The chemical problem at this site is how to grip a surface where much of what is exposed is backbone. The target, a DUF3237 domain-containing protein from Fulvivirga imtechensis, presents a short helix, neighboring loops and strand segments, with charged side chains scattered around them. The binder is a nanobody. All the structures and binding outcomes here come from a model, and none has been measured.

Target sequence: MNESALLFEEEVRLTNVKEYGFSWERFASGKEPIPAEGLRFDIHFEGDVSGDLVAGTIKGVDYLTVRADGRLFLQLYAAITTNDGAVISVTESGINDNGHLRLNMDFHANDDRYRWLNHKHVWGLGTVNFETGEVKIKGYHR

Starting nanobody: DVQLQESGGGLVQAGGSLRLSCAASGSVSSFLVMGWWRQAPGKEREFVARIDKKGTTELADSVKGRFTISIDSAENTLALQMNRLKPEDTAVYYCFAFNAQFYWGQGTQVTVSS

Predicted complex (target, then binder):
């Protein structure tokens, strides 16, 4: 029995990668060992949020950590600008397993129209396609 | 969760051939890159070969002309054909796959006797 309800959908694209001395191309090539300290990338994204209760645009950054064994750990900070003009903070964490995202999402809103989000447990399931930069996520709540 | 399993390793005389296979629990078509690394006793791991989604291959200079990498999408496997093997090819061979992150197999031993 699934008691979860769909809260919103995100359709975003990856827009830019900030590198810290080791390029994404070198990492993805499979020709070089990952350093013992791992790698860091900031992956920028933006797009749209759709849903009956929350809709607008979203823009943010994944402060991505790559461990020496090649596993990704995601730490995202983003803002939703709603169609009716509110700005909502979103913090996300989770994993990317073969392009399948599993995310925990925390919201912060001071706007009275959206303060109910502060009390919700929201999790995301999605896909990322690094060839196209397309990301699709569904956010669920209880 | 992606799992990779190598097979086909063993003992072979110099000059011989061996074919390694890497089975994947996920679809091989979902990976951007697959390939092989190896580690000889007392040495650091070294790159052997890679193949991308378009079928473009790259091999290390030390094995170029002797090894061939391929993907069989129907069998959902990655293969490494190793010809004219030399004692210096003795190593544990590891399969890898990449899509967003790297996945590694447990390795298979190849021993080339003189």
């Amino acid at each position: 029995m699934n008691e979860s309800a769909l809260l919103f959908e995100e359709e975003v694209r990856l827009t830019n990668v900030k590198e810290y001395g080791f390029s994404w191309e070198r990492f993805a090539s499979g020709k070089e060992p990952i350093p013992a300290e791992g790698l860091r990338f900031d992956i920028h994204f933006e797009g749209d949020v759709s849903g009956d209760l929350v809709a607008g645009t979203i823009k943010g950054v994944d402060y991505l950590t790559v461990r020496a064994d090649g596993r990704l750990f995601l730490q995202l900070y983003a803002a939703i600008t709603t169609n009716d003009g509110a700005v909502i903070s979103v913090t996300e964490s989770g994993i990317n397993d073969n392009g399948h995202l599993r995310l925990n999402m925390d919201f912060h809103a001071n706007d009275d129209r959206y303060r109910w989000l502060n009390h919700k447990h929201v999790w995301g399931l999605g896909t990322v396609n690094f060839e196209t930069g397309e990301v699709k996520i569904k956010g669920y709540h209880r | 969760d992606v799992q990779l399993q190598e097979s086909g390793g063993g003992l072979v005389q110099a000059g011989g051939s061996l074919r390694l296979s890497c089975a994947a629990s996920g679809s091989v078509s979902s990976f951007l890159v697959m390939g092989w690394w190896r580690q000889a006793p007392g040495k650091e791991r070294e790159f052997v070969a890679r193949i991308d989604k378009k079928g473009t291959t790259e091999l290390a200079d030390s094995v170029k002309g002797r090894f061939t990498i391929s993907i069989d999408s129907a069998e959902n496997t990655l293969a490494l054909q190793m010809n004219r093997l030399k004692p210096e090819d003795t190593a544990v061979y590891y399969c890898f796959a990449f899509n967003a992150q790297f996945y590694w197999g447990q390795g298979t031993q190849v021993t080339v006797s003189s």

Numbering is sequential along each chain and follows no antibody scheme. At the start, the binder's CDR3 lies between the target's helix (F27, A28) and its strands around R71 and D97. Framework residue W37 covers target G30 through P33, while CDR2 forms salt bridges with target K31 and E131. Each candidate is built on the best design so far and compared with it.

The first candidate is E58W, and predicted binding is much weaker. Binder E58, in CDR2, rests against target K31 and forms a salt bridge with it. Tryptophan adds bulk and removes the negative charge, and either could explain why the model finds no reliable pose.

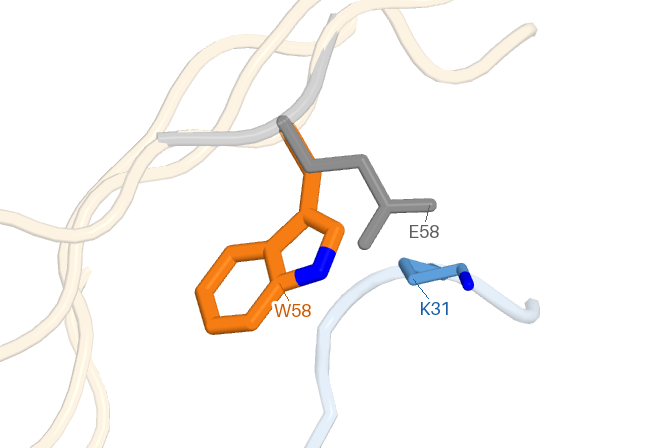
E58W overlaid on the earlier pose beside target K31, with the old side chain gray, the new one orange and target residues blue. Here and below, any dashes link polar atoms that lie close in one sampled model; only those that persist from model to model count as bonds in the text.

F31L/F102L is predicted to bind far worse. Binder F31, in CDR1, only grazes target N98, whereas F102, in CDR3, nestles among target F27, A28, G30, I34 and G70. Losing that ring is the likelier cause, but the substitutions are not separated, and the new pose is uncertain.

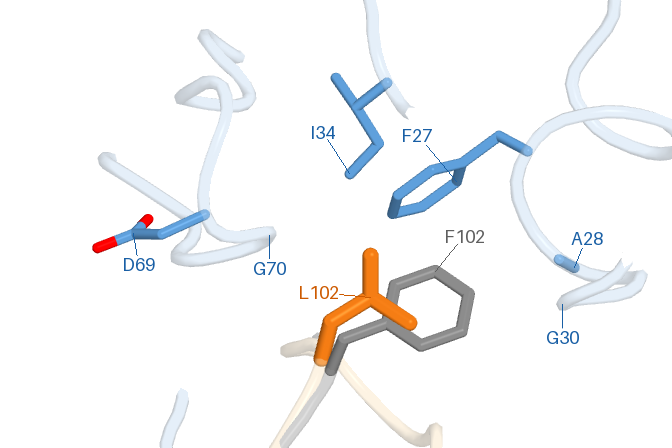
F102L overlaid on the earlier pose among target F27, A28, G30, I34 and G70.

With S30R, the design is less likely to bind, by the model. This CDR1 serine just brushes target N98. A long, charged arginine may be hard to accommodate there, though the model gives no dependable pose to confirm it.

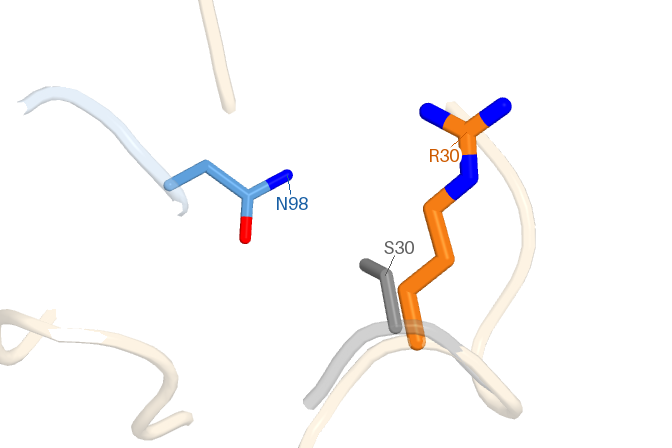
S30R near target N98.

F31V/Q101L is strongly disfavored by the calculation. Binder Q101, in CDR3, leans on target R71 and hydrogen-bonds to the backbone of target L72. Leucine's side chain cannot make that bond, which may be why the pose becomes uncertain, although the smaller residue at binder position 31 could contribute.

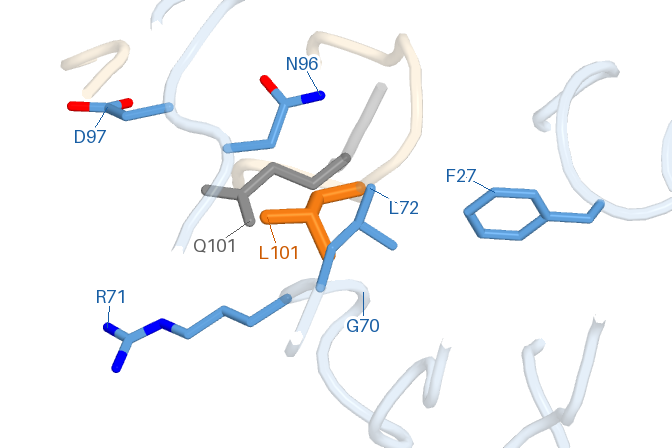
Q101L overlaid on the earlier pose near target R71, L72 and N96.

For S30R/K53R, predicted binding is far weaker. Binder K53, in CDR2, forms a salt bridge with target E131. Arginine keeps the charge but changes its reach and shape, and no clear pose emerges. The drop exceeds that for S30R alone, suggesting that K53R adds a cost in this background.

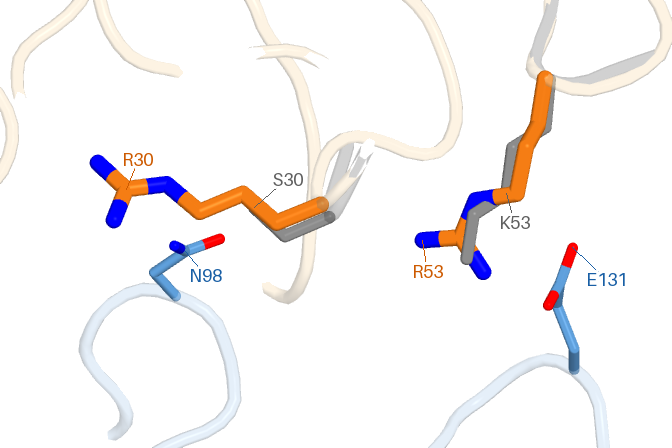
S30R/K53R overlaid on the earlier pose with target N98 and E131.

F102I/Y103D is predicted to bind much more weakly, with no settled pose. It removes adjacent aromatic rings from CDR3. Binder Y103 hydrogen-bonds to target D97 and the backbone of target N98, so an aspartate could both fall short and repel D97. The blame cannot be divided between the substitutions.

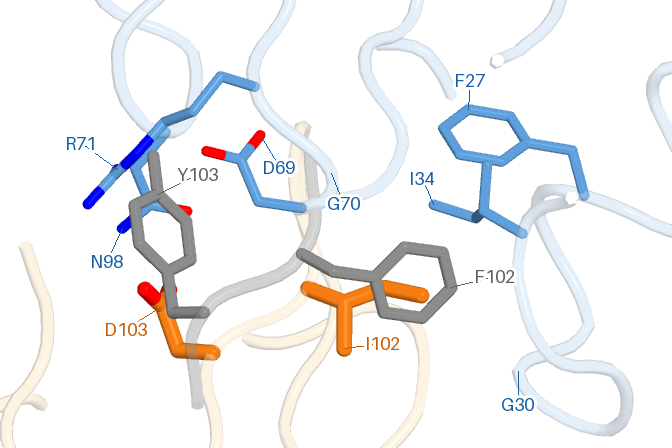
F102I/Y103D with target F27, I34, G70, R71 and N98.

S30N is disfavored by the calculation. Asparagine is neutral and much smaller than arginine, yet it also leaves the pose in doubt. The serine's faint contact with target N98 does little to explain this sensitivity.

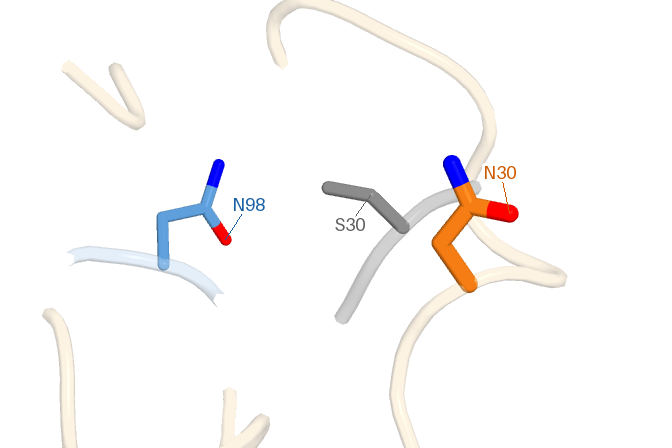
S30N near target N98.

V33H is predicted to bind much more tightly. The CDR1 valine scarcely reaches target A28 and S29, while histidine hydrogen-bonds to the backbone of A28. Carbonyls at a helix end often lack partners, so a donor plausibly suits this spot.

The rest of the interface shifts too. Binder D1 gains a salt bridge with target R71, F31 settles against target N98, and Q101 gains a hydrogen bond to the backbone of target N96. Binder R50 loses its close fit against target S29 and K31. V33H is carried forward.

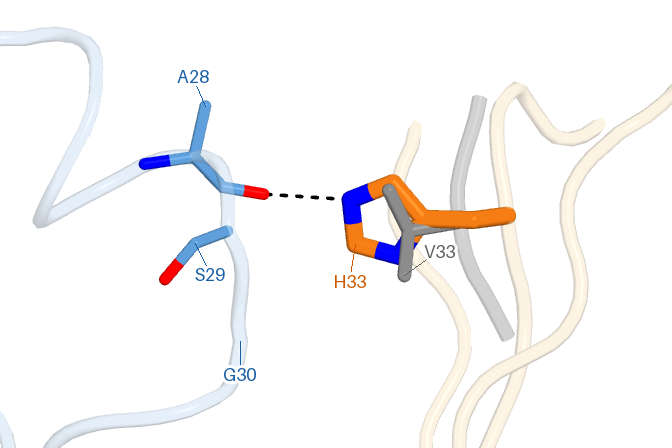
V33H beside target A28, S29 and G30.

On this new background, Y103W is predicted to bind far worse. The binder's tyrosine lies against target R71 and hydrogen-bonds to target D97 and the N98 backbone. Tryptophan is wider and lacks the hydroxyl, and its pose is unreliable, so being aromatic is apparently not enough.

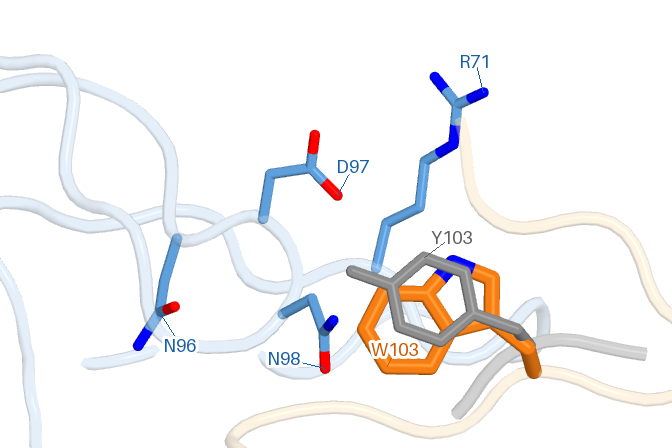
Y103W among target R71, N96, D97 and N98.

S30G makes the design much less likely to bind, by the model. In the best design so far, binder S30 now hydrogen-bonds to target N98. Glycine removes the hydroxyl and may loosen CDR1, and the pose is unresolved. With larger replacements also losing, serine seems to offer a useful combination of small size and polarity.

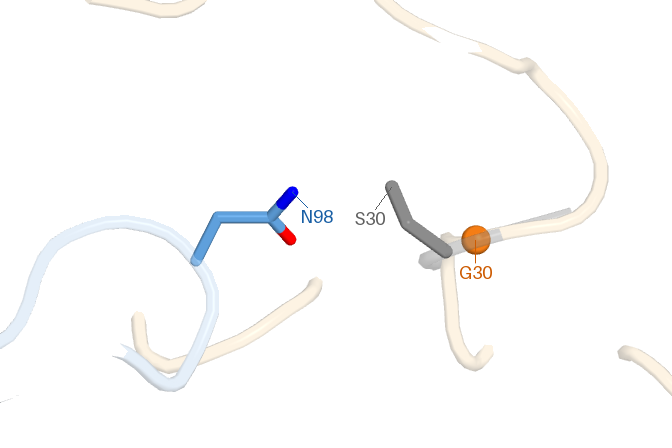
S30G overlaid on the earlier pose near target N98.

Predicted binding is much weaker with Q101R. The binder's glutamine fits against target R71 and L72 and bonds to the backbones of target L72 and N96. Its amide can both donate and accept hydrogen bonds. Arginine's side chain only donates and would bring positive charge near target R71, which may explain the lack of a convincing pose.

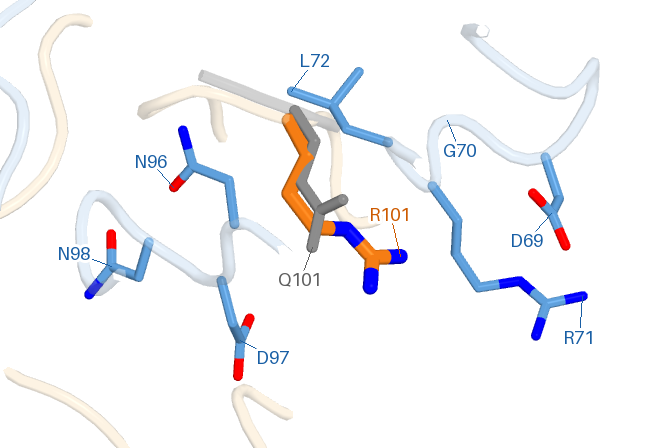
Q101R among target R71, L72, N96 and D97.

The calculation heavily disfavors F102T. Binder F102 covers target F27, A28, G30 and G70, while its backbone bonds to target G70 and R71. Threonine could in principle keep the backbone bonds, yet no trustworthy pose results. This lone substitution suggests that the ring helps hold the loop in place.

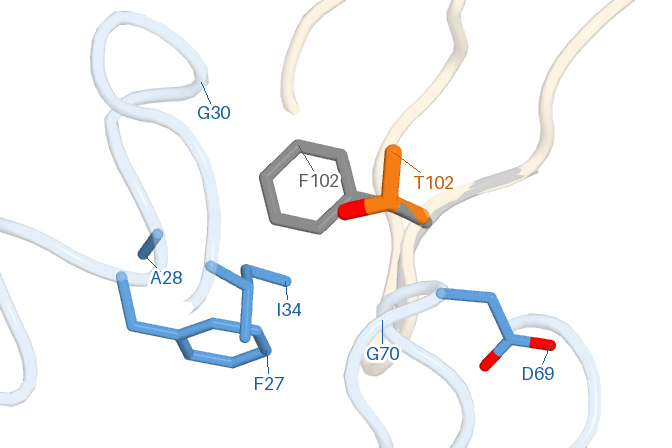
F102T overlaid on the earlier pose near target F27, A28, G30 and G70.

F31E/F96L is predicted to bind much worse, and its pose is uncertain. Binder F31 now rests on target N98, and F96, in CDR3, covers target G30. Glutamate introduces negative charge near the target's D97 region, while leucine gives up a flat face suited to lying over glycine. Either could be responsible.

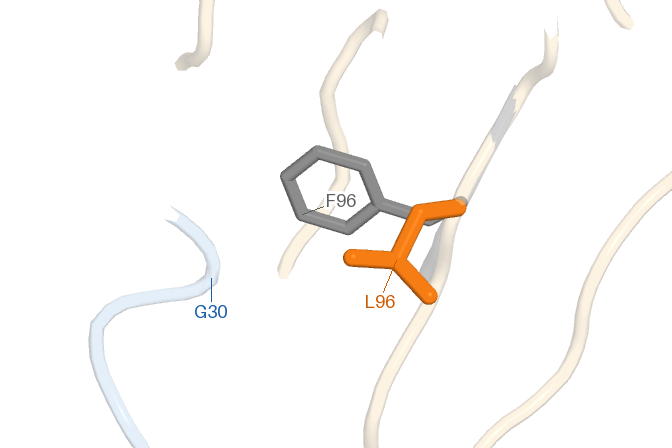
F96L overlaid on the earlier pose beside target G30.

With E58D, predicted binding is stronger. Aspartate keeps both the close contact and the salt bridge with target K31. The shorter, less flexible side chain may hold its charge in a better position, but the contacts themselves do not explain the gain. E58D joins V33H in the best design so far.

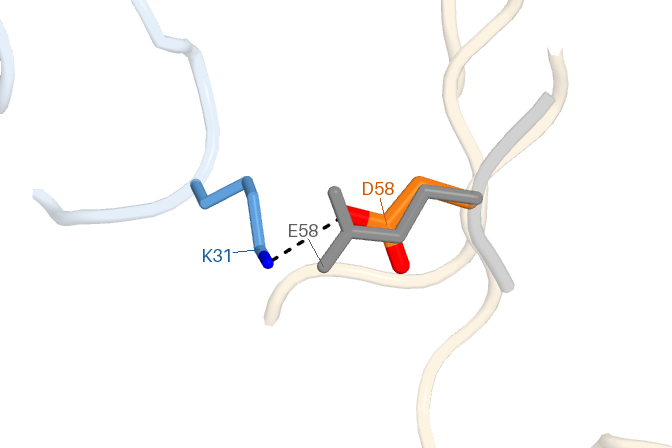
E58D beside target K31.

Q101I is far less likely to bind, by the model, and has no well-defined pose. Isoleucine's branched hydrocarbon cannot replace the amide's bonds to the backbones of target L72 and N96. Together with the leucine and arginine candidates, this points to a need for a neutral, polar side chain.

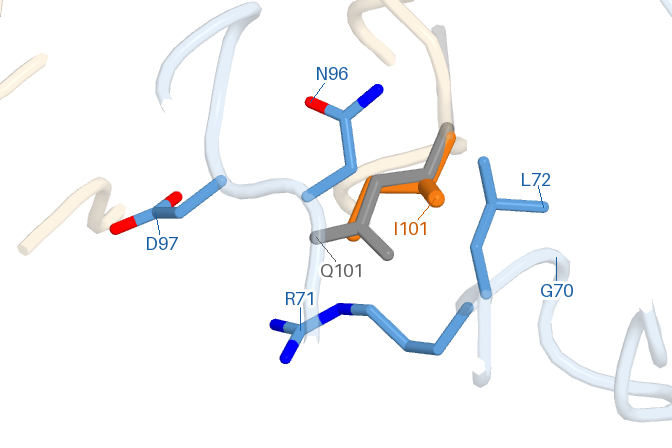
Q101I overlaid on the earlier pose near target R71, L72 and N96.

V28I/F102Y is favored by the calculation. Binder position 28, in CDR1, has no persistent target contact before or after. At binder position 102, tyrosine keeps the ring and the backbone bonds to target G70 and R71, and adds hydrogen bonds to the backbones of target F27 and G30. It trades contact with target A28 for I34, and binder F47 gains contact with target G30.

The new hydroxyl is an appealing explanation, but an indirect effect of V28I cannot be excluded. Both substitutions are carried forward.

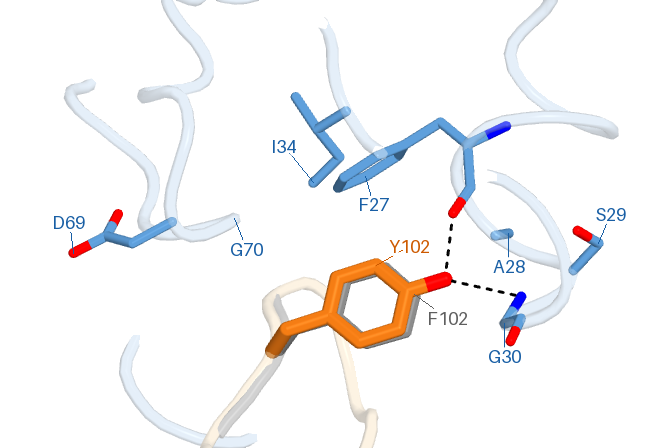
F102Y among target F27, A28, G30, I34 and G70.

Q101R/Y102F is predicted to bind far more weakly, with no reliable pose. It removes the binder's glutamine amide and the hydroxyl that reaches the backbones of target F27 and G30. Because Q101R was already very costly alone, this says little about the hydroxyl's own value.

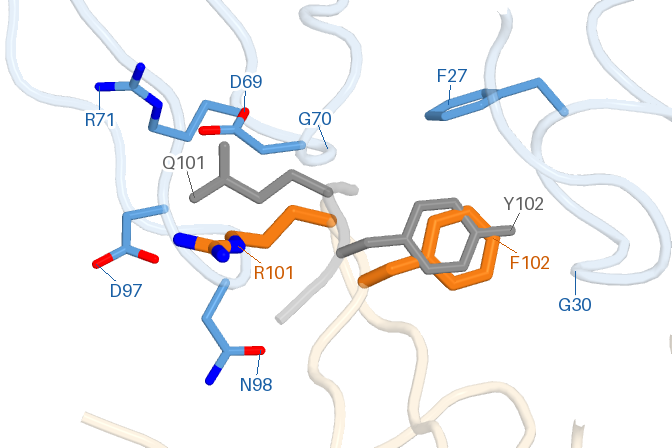
Q101R/Y102F with target F27, G30, G70, R71 and D97.

The best design overall is V28I/V33H/E58D/F102Y. It is predicted to bind much better than the starting nanobody, and the model is confident in its interface.

Final nanobody: DVQLQESGGGLVQAGGSLRLSCAASGSISSFLHMGWWRQAPGKEREFVARIDKKGTTDLADSVKGRFTISIDSAENTLALQMNRLKPEDTAVYYCFAFNAQYYWGQGTQVTVSS

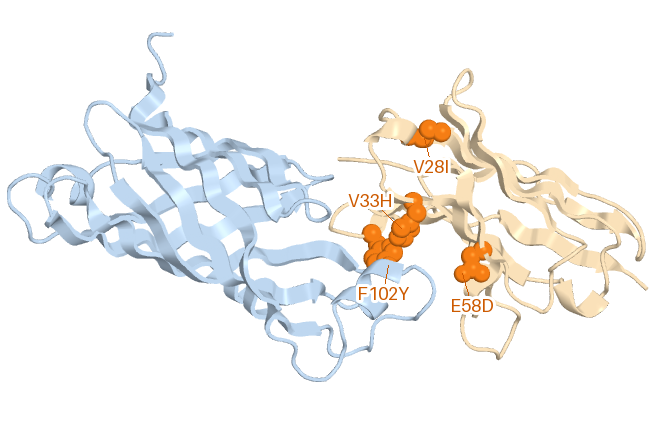
The final complex, with the target pale blue, the binder pale orange and the side chains that differ from the start as orange spheres.

For this target, the predictions favor a binder that pairs flat rings with hydrogen bonds to exposed backbone. CDR3 carries the center of the interface: a neutral amide at binder position 101 for target L72 and N96, an aromatic ring at 102 for the patch around target F27 and G70, and tyrosine at 103 for target D97 and N98. Tyrosine at 102 appears in the best design, though only together with V28I.

Around that center, the model prefers histidine at binder position 33 for the backbone of target A28, serine at 30 for target N98, and a short acidic side chain at 58 for target K31. Binder W37, F47, F96 and F98 cover the helix and the following loop, but none was varied alone.

The predictions argue against hydrophobic or positive side chains at binder position 101, losing the ring at 102, tryptophan at 58 or 103, and either enlarging or removing the side chain at 30.